Side-chain changes in a minibinder against a Flavobacterium acetyltransferase

The target is a putative acetyltransferase from Flavobacterium.

Target sequence: MRMRMATPNDLPEMQKLYVDTIQSVCNADYTPEQIGVWTSSVANTARWEKILREQMVVLAEKNNKIIGYGTLLDDQYIDLFYVHKDHQRQGIAYRILSQIESQAQRAGTRKIWSEVSITAKPFFEKSGFKVLAQQHNLLRGVELINFRMEKTM

Starting binder sequence: MSLEERLIEIFSSLSDEEKRRAFREMRRYRAYAEKLGPEAAALFKRVYYKAAEESGEEPGPFI

Structure prediction before any mutation:
């Protein structure tokens, strides 16, 4: 496994992993309708292009395939964080988060924060993030809950 | 005009880049809006979703 920074050519594979991971990993915690609206966000091409342009995007690769990635906006906000379903529980998420935290520390960031799914909440709690609030989101008419979580650096 | 309409009008007058930055600040403080009382929280929520639409940002991204 190797870690590297993303380029624009990685975007289609990142988008596929986004959809595949949410559909396969999160279905115990979210309904099919909720999964549908969450994954429909992949169609927001302008947002995905801005992520590549404006955020630190770190990838984990194995056998020339992206198996996970995470992003950091403004050295403080984790916007995307996904690990392939076939590579769960292999320390990949911790390695991605370590890269993100290292960048935040170099920038002098005091708090890193994110808006974390029910599915990802246990990982972020074990990583030292604390829940500040449960959030009720309305996405295209469908309510989804997530958690505002923060870690003091 | 209502406070909601005034806030939306101000947001709408911003450049595309200013809208994105302003919306990101709204997202940063979203978790605290419920502590403002129910009327203020409801106002924040309505403005927040309108601002997301105008900035092209996702109102509820999550991981």
């Amino acid at each position: 496994m190797r870690m590297r920074m993303a380029t624009p050519n990685d975007l289609p594979e990142m988008q596929k992993l986004y959809v595949d991971t949410i559909q396969s990993v999160c279905n115990a915690d979210y309904t099919p309708e909720q999964i549908g609206v969450w994954t429909s966000s992949v169609a927001n091409t302008a947002r995905w292009e801005k992520i590549l342009r404006e955020q630190m995007v770190v990838l984990a690769e194995k056998n020339n395939k992206i198996i996970g990635y995470g992003t950091l906006l403004d050295d403080q906000y984790i916007d995307l964080f996904y690990v392939h379903k076939d590579h769960q529980r292999q320390g990949i998420a911790y390695r991605i988060l370590s890269q993100i935290e290292s960048q935040a520390q170099r920038a002098g960031t005091r708090k890193i924060w994110s808006e974390v799914s029910i599915t990802a909440k246990p990982f972020f709690e074990k990583s030292g993030f604390k829940v500040l609030a449960q959030q009720h989101n309305l996405l295209r008419g469908v309510e989804l809950i997530n958690f505002r979580m923060e870690k003091t650096m | 005009m209502s406070l909601e309409e005034r806030l939306i009008e101000i947001f709408s007058s911003l450049s595309d880049e200013e809208k994105r930055r302003a919306f990101r600040e709204m997202r940063r403080y979203r978790a605290y809006a419920e502590k403002l009382g129910p009327e203020a929280a409801a106002l924040f929520k309505r403005v927040y979703y309108k601002a997301a639409e105008e900035s092209g940002e996702e109102p509820g991204p999550f991981i």

Every structure and outcome described here is a computational prediction, and none comes from an experiment.

The first variant combines R20V and R27D in the binder's second helix. R20 forms a salt bridge with target E54 and lies against the like-charged K50, while R27 rests on target Y77, W113 and E115. The pair likely disfavors complex formation, and strongly so. No reliable pose emerges. Aspartate may be too short to cover the aromatic rings and may repel E115, though the two mutations cannot be judged separately.

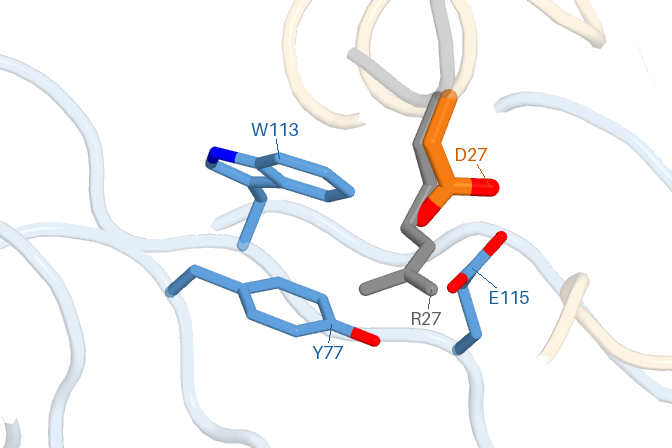
R27D, overlaid on the earlier pose near target Y77, W113 and E115, with the old side chain gray, the new one orange and target residues blue. Throughout, dashed lines are the polar contacts of just the one model drawn; a bond that most other predictions lack is treated as absent in the text.

R24Y, Y32F and E58R are tried next on the starting design. R24 pairs with target E54 and touches L73, and Y32 lies on target L132. E58, in the binder's tail, hydrogen bonds to target S41 and N44 and pairs with R140. With these installed, the design is predicted to prove a far inferior binder. Its placement is uncertain, plausibly because two salt bridges are forfeited and a positive charge now faces R140.

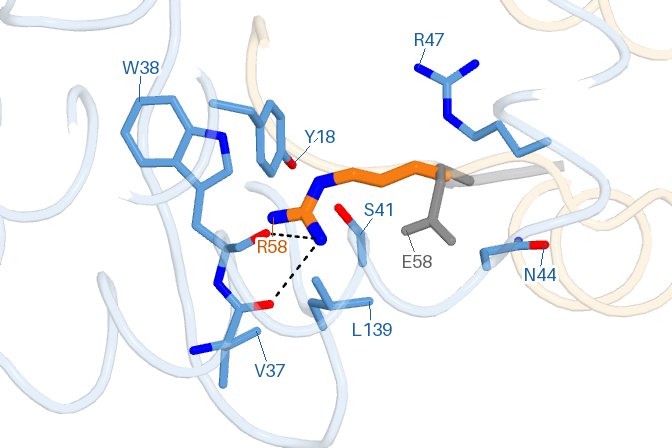
E58R with target W38, S41, N44 and R47.

R27N shortens the arginine lying across target Y77, W113 and E115, while G60P replaces a tail glycine that grazes target N137 and L139. The variant's predicted affinity comes out far behind that of the starting design, still the current lead. The model cannot settle on a complex. Asparagine lacks arginine's reach, and proline may forbid a bend that glycine allows.

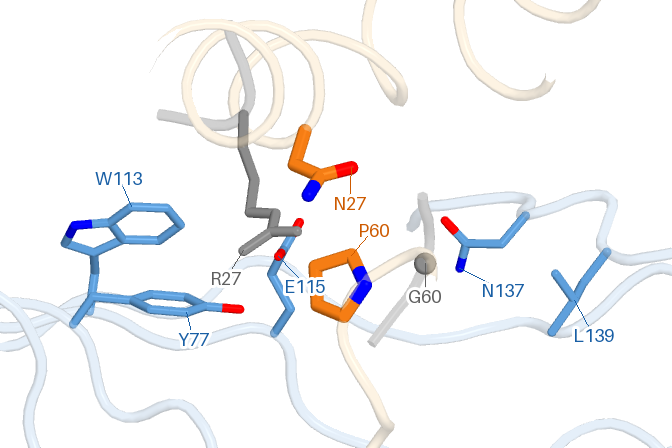
R27N and G60P with target Y77, W113, E115, N137 and L139.

E58I and F62I both alter the tail. E58 holds target S41, N44 and R140, and the F62 ring sits among target Y30, W38, E115, S117, L144 and N146. Together they likely weigh heavily against complex formation. There is no dependable structure to inspect, but isoleucine at 58 can supply neither the hydrogen bonds nor the charge of glutamate.

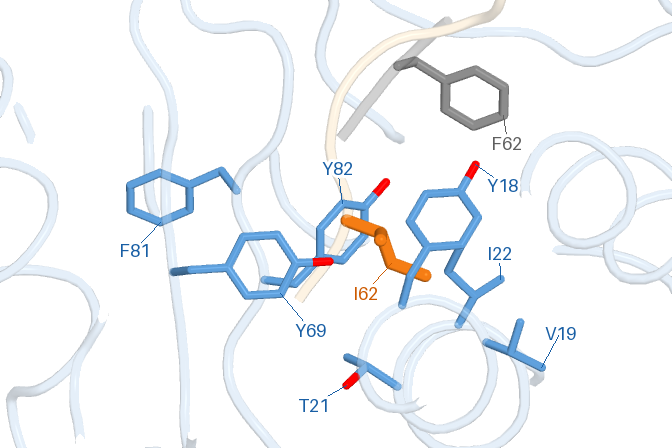
F62I, overlaid on the earlier pose near target Y18, I22, F81 and Y82.

Y49Q, F62Q and I63T make three side chains more polar. Y49, in the third helix, touches target L138 and hydrogen bonds to its backbone, and F62 occupies the site by target Y30 and W38. I63 nestles among target L80, F81, Y82, V116 and F124, with backbone bonds to E115 and S117. With all three installed, the design is expected to prove a superior binder, and it becomes the current lead.

Q49 keeps the bond to L138, Q62 only brushes the target around D79 to F81, and T63 rests on F81. Meanwhile, binder P61 takes up contact with target Y30 and W38, and binder R27 gains a backbone bond to target R148. The tail may seat better with proline against those rings, but no single mutation can be credited.

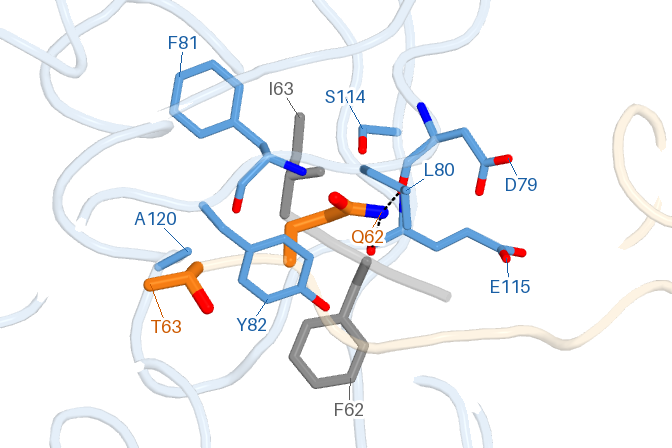
I63T and F62Q near target D79, L80, F81 and Y82, with the old binder overlaid on the new pose.

On this new background come R20V, R27P and G60L. R20 still meets target K50 and E54. R27 covers target Y77 and W113 and now has a salt bridge to E115, while G60 skims target N146. Predicted affinity falls far behind the current lead, with no trustworthy pose. Proline within a helix is a likely liability, since it removes a backbone hydrogen bond donor as well as the long arginine side chain.

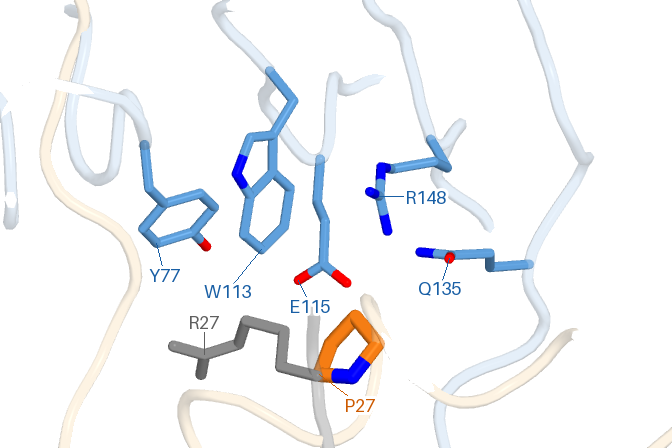
R27P, overlaid on the earlier pose near target Y77, W113, E115 and R148.

The next variant carries R20A, R30Q and K45E. R20 pairs with target E54, and K45 just reaches target H136. R30 pairs with target E115, lies on Q135 and hydrogen bonds to N137 and the H136 backbone. The set likely disfavors complex formation by a wide margin, and its binding mode is unresolved. Glutamine may be unable to span the R30 network, although the other mutations could contribute.

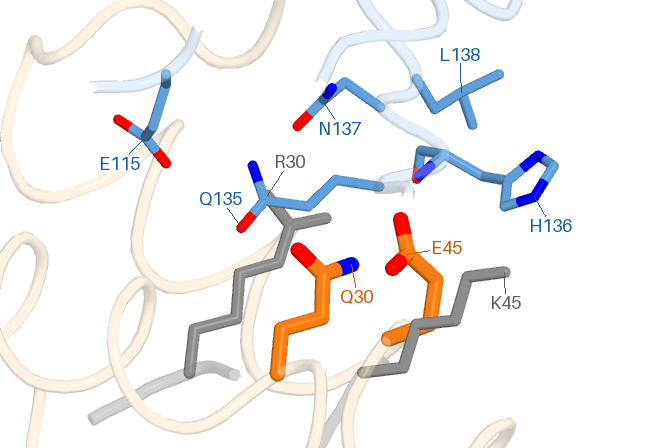
R30Q and K45E with target E115, Q135, H136 and N137.

E34L changes a binder residue with no stable target contact, and E58R reverses the charge beside target S41, N44 and R140. So modified, the design is predicted to be a much poorer binder. No convincing complex forms. Because position 34 holds no lasting contact, suspicion falls mainly on placing arginine opposite R140.

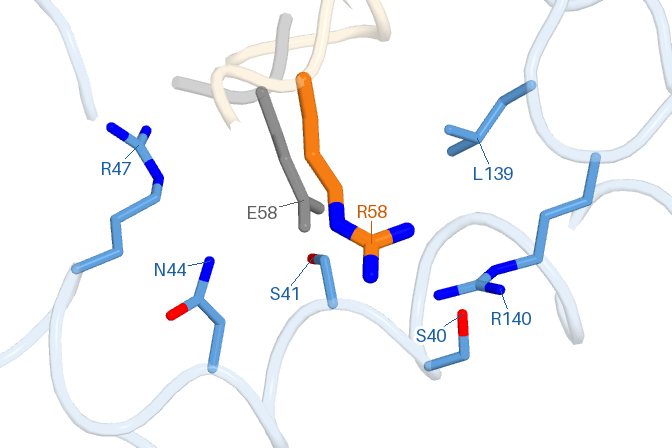
E58R with target S41, N44, L139 and R140.

Q62R and T63I alter the binder's tip, where Q62 lightly touches target D79, L80, F81 and E115, and T63 rests on target F81. The computed affinity comes out about even, and the current lead stays. R62 pairs with target D79, hydrogen bonds to Y77 and makes backbone bonds to E115 and S117. I63 meets target V25, C26, Y82 and T119. These gains may be offset because R62 approaches the positive target R47 and binder R27 loses its salt bridge to E115.

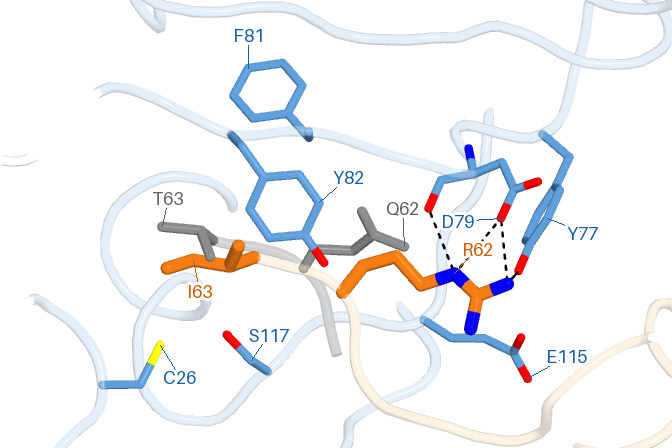
Q62R and T63I with target C26, Y77, D79, Y82 and E115.

R30N, A31E and G60I follow. R30 links target E115 with the stretch from Q135 to N137, A31 sits against target R148, and G60 passes close to target N146. The combination likely hinders complex formation severely, leaving no credible pose. Asparagine shortens the reach from position 30, and the two larger side chains may crowd the target.

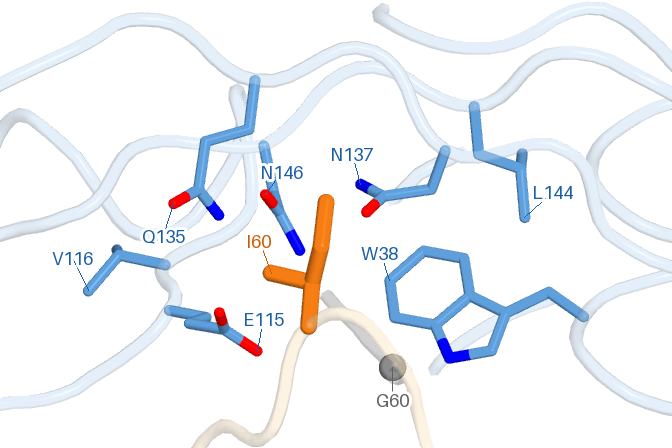
G60I, overlaid on the earlier pose near target W38, N137, L144 and N146.

R30M replaces the same arginine, with its bonds to target E115, H136 and N137, and Y48E replaces a tyrosine at the fringe of target E115. With both in place, the design is expected to prove a markedly inferior binder. Its position cannot be assigned with confidence. Methionine offers length without arginine's hydrogen bond donors, and the added glutamate may repel E115.

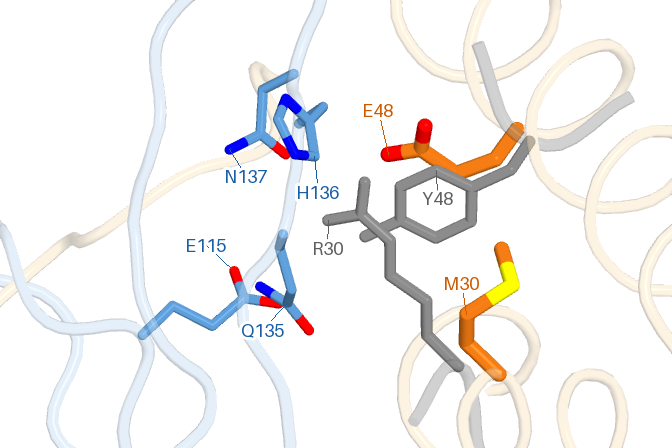
R30M and Y48E, overlaid on the earlier pose near target E115, Q135, H136 and N137.

Q62R is now paired with T63A, replacing the light contacts of Q62 around target D79 and of T63 on target F81. Set against the current lead, predicted affinity is roughly level, so the pair is not carried forward. R62 again pairs with D79 and bonds to target Y77, close to the like-charged R47. A63 touches target F81 and F124 and bonds to S117 through its backbone. The tip seems tolerant, perhaps because so many of its bonds use the main chain.

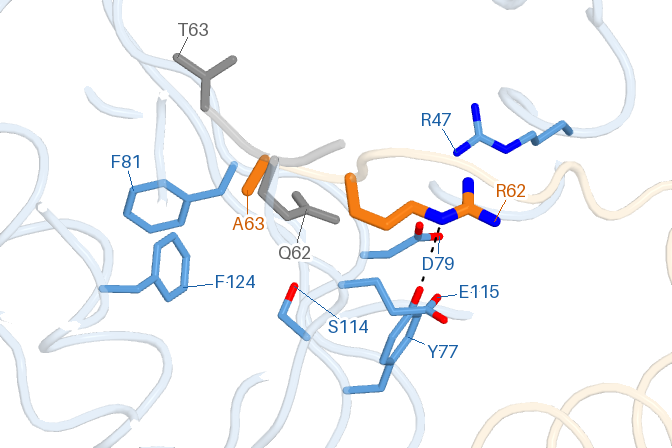
Q62R and T63A with target R47, Y77, D79, F81 and F124.

Another variant joins R28G, G60I and Q62L. R28 lies on target W113 with its backbone bonded to R148, while G60 and Q62 make glancing contacts near target N146 and D79, respectively. These mutations likely disfavor complex formation greatly, and no firm pose results. Glycine may both uncover W113 and loosen the helix, while isoleucine may not fit at 60.

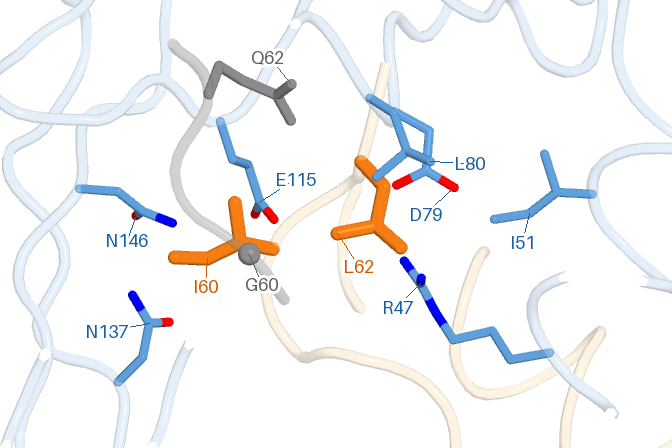
Q62L and G60I, overlaid on the earlier pose near target D79, L80, N137 and N146.

R30T, E58I and P61V touch three sites. R30 binds target E115, H136 and N137, E58 binds target S41, N44 and R140, and P61 lies against target Y30, W38 and S117. The resulting design is predicted to be a far weaker binder. With no reliable geometry the cause is uncertain, though losing two polar networks at once could suffice.

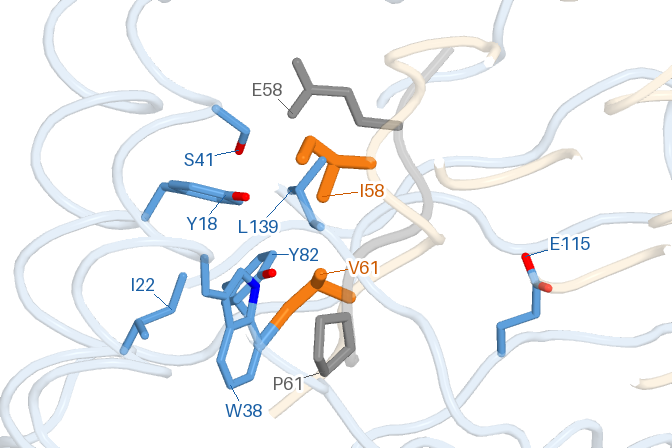
P61V and E58I with target Y18, W38, S41 and L139.

R24E, K35R and T63E are tested together. R24 pairs with target E54 and touches L73, K35 has no lasting target contact, and T63 rests on target F81. Modelled affinity comes out well behind the current lead, and the complex is poorly defined. Glutamate at 24 would face another acid, and at 63 it would bring charge to an aromatic surface.

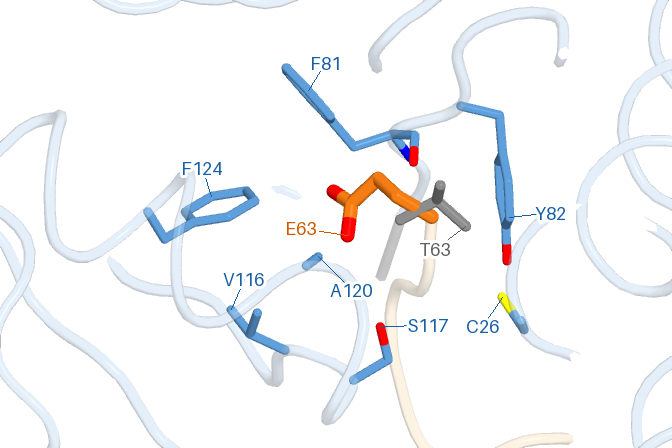
T63E with target F81, Y82, V116 and F124.

R20T replaces the arginine that pairs with target E54 beside the positive K50, and K45M replaces a lysine that grazes target H136. The pair likely favors complex formation, and it becomes the current lead. T20 hydrogen bonds to K50, while M45 makes no persistent contact. Binder A31 gains target L132 and binder Q62 gains a backbone bond with target F81. Binder R27 loses its bonds to target E115 and R148, and binder Y32 its bond to target E150.

Trading repulsion from K50 for a hydrogen bond may help, though K45M could share the credit. The E54 salt bridge from position 20 appears dispensable, so its loss alone is unlikely to explain the earlier valine and alanine variants.

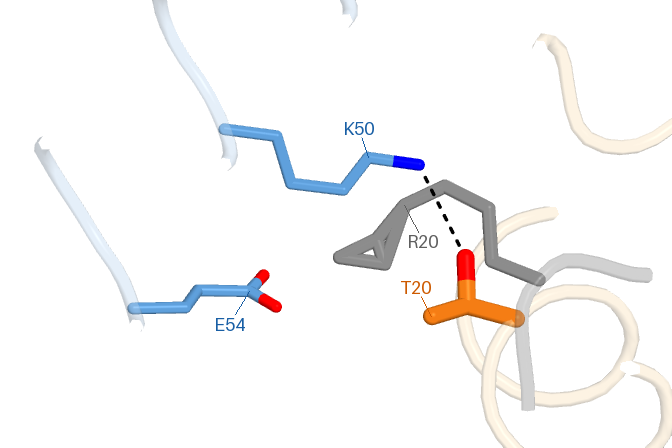
R20T with target K50 and E54.

R28V and S55D are made on this lead. R28 now hydrogen bonds to target Q76 as well as contacting W113 and R148, and S55 skims target K50. With both installed, the design is expected to prove a much inferior binder. D55 gains a salt bridge to K50, but V28 keeps only the backbone bond to R148. Binder A31 and Y32 leave target L132, and binder Q62 loses its bond with target F81. Like charges also converge, binder R24 on target K50 and binder E57 on target D79. One new ion pair apparently cannot repay these changes.

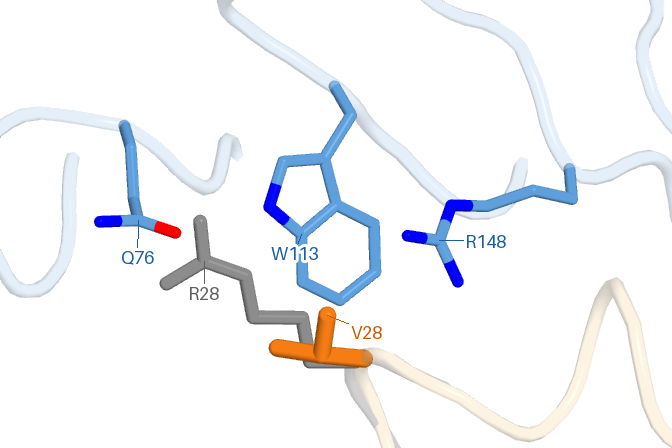
R28V with target Q76, W113 and R148.

R28N, E57Q and P61E make up another variant. R28 contacts target Q76, W113 and R148, E57 pairs with target R47, and P61 sits among target Y30, W38, S117 and L144. Predicted affinity trails the current lead by a large margin. N28 keeps W113 and bonds to R148 but loses Q76, Q57 gives up the salt bridge, and E61 shifts to target Y18 and R47. Binder R24 also leaves target E54 and L73, and binder A31 leaves target L132, suggesting that the disturbance spreads across the interface.

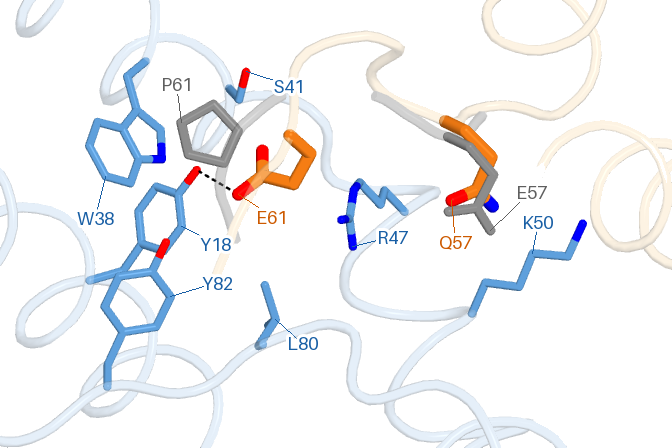
P61E and E57Q near target Y18, W38, R47 and K50, with the old binder overlaid on the new pose.

The best design overall carries R20T, K45M, Y49Q, F62Q and I63T. It is predicted to bind far better than the starting design, with a confidently modelled interface.

Final binder sequence: MSLEERLIEIFSSLSDEEKTRAFREMRRYRAYAEKLGPEAAALFMRVYQKAAEESGEEPGPQT

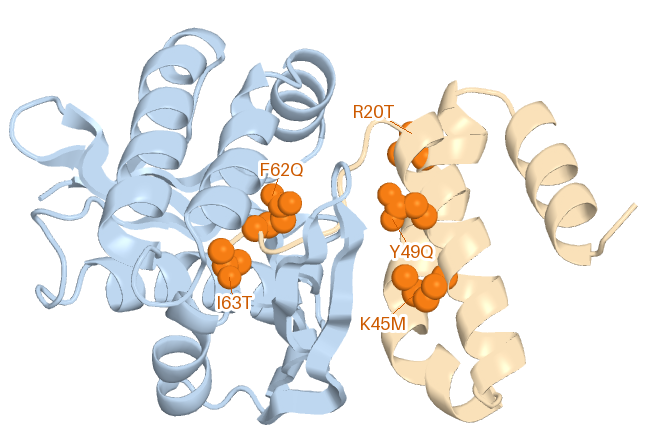
The final complex, with the target pale blue, the binder pale orange and side chains that differ from the start as orange spheres.

For this target, the predictions favor arginines along the binder's second helix: R24 for target E54 and L73, R27 for Y77, W113 and E115, R28 for Q76 and W113, and R30 for Q135 to N137. Binder A31 and Y32 cover target L132. Threonine at 20 suits target K50, and glutamine at 49 suffices to bond with the target L138 backbone.

In the tail, they favor acidic E57 and E58 opposite target R47 and R140, glycine at 60, and proline at 61 against target Y30 and W38. Positions 62 and 63 accept varied side chains and need not be large and hydrophobic. The changes to avoid are shortening or neutralizing the four arginines, removing the tail's negative charges, and replacing G60 or P61. Because every variant combines mutations, these preferences for individual positions remain inferences.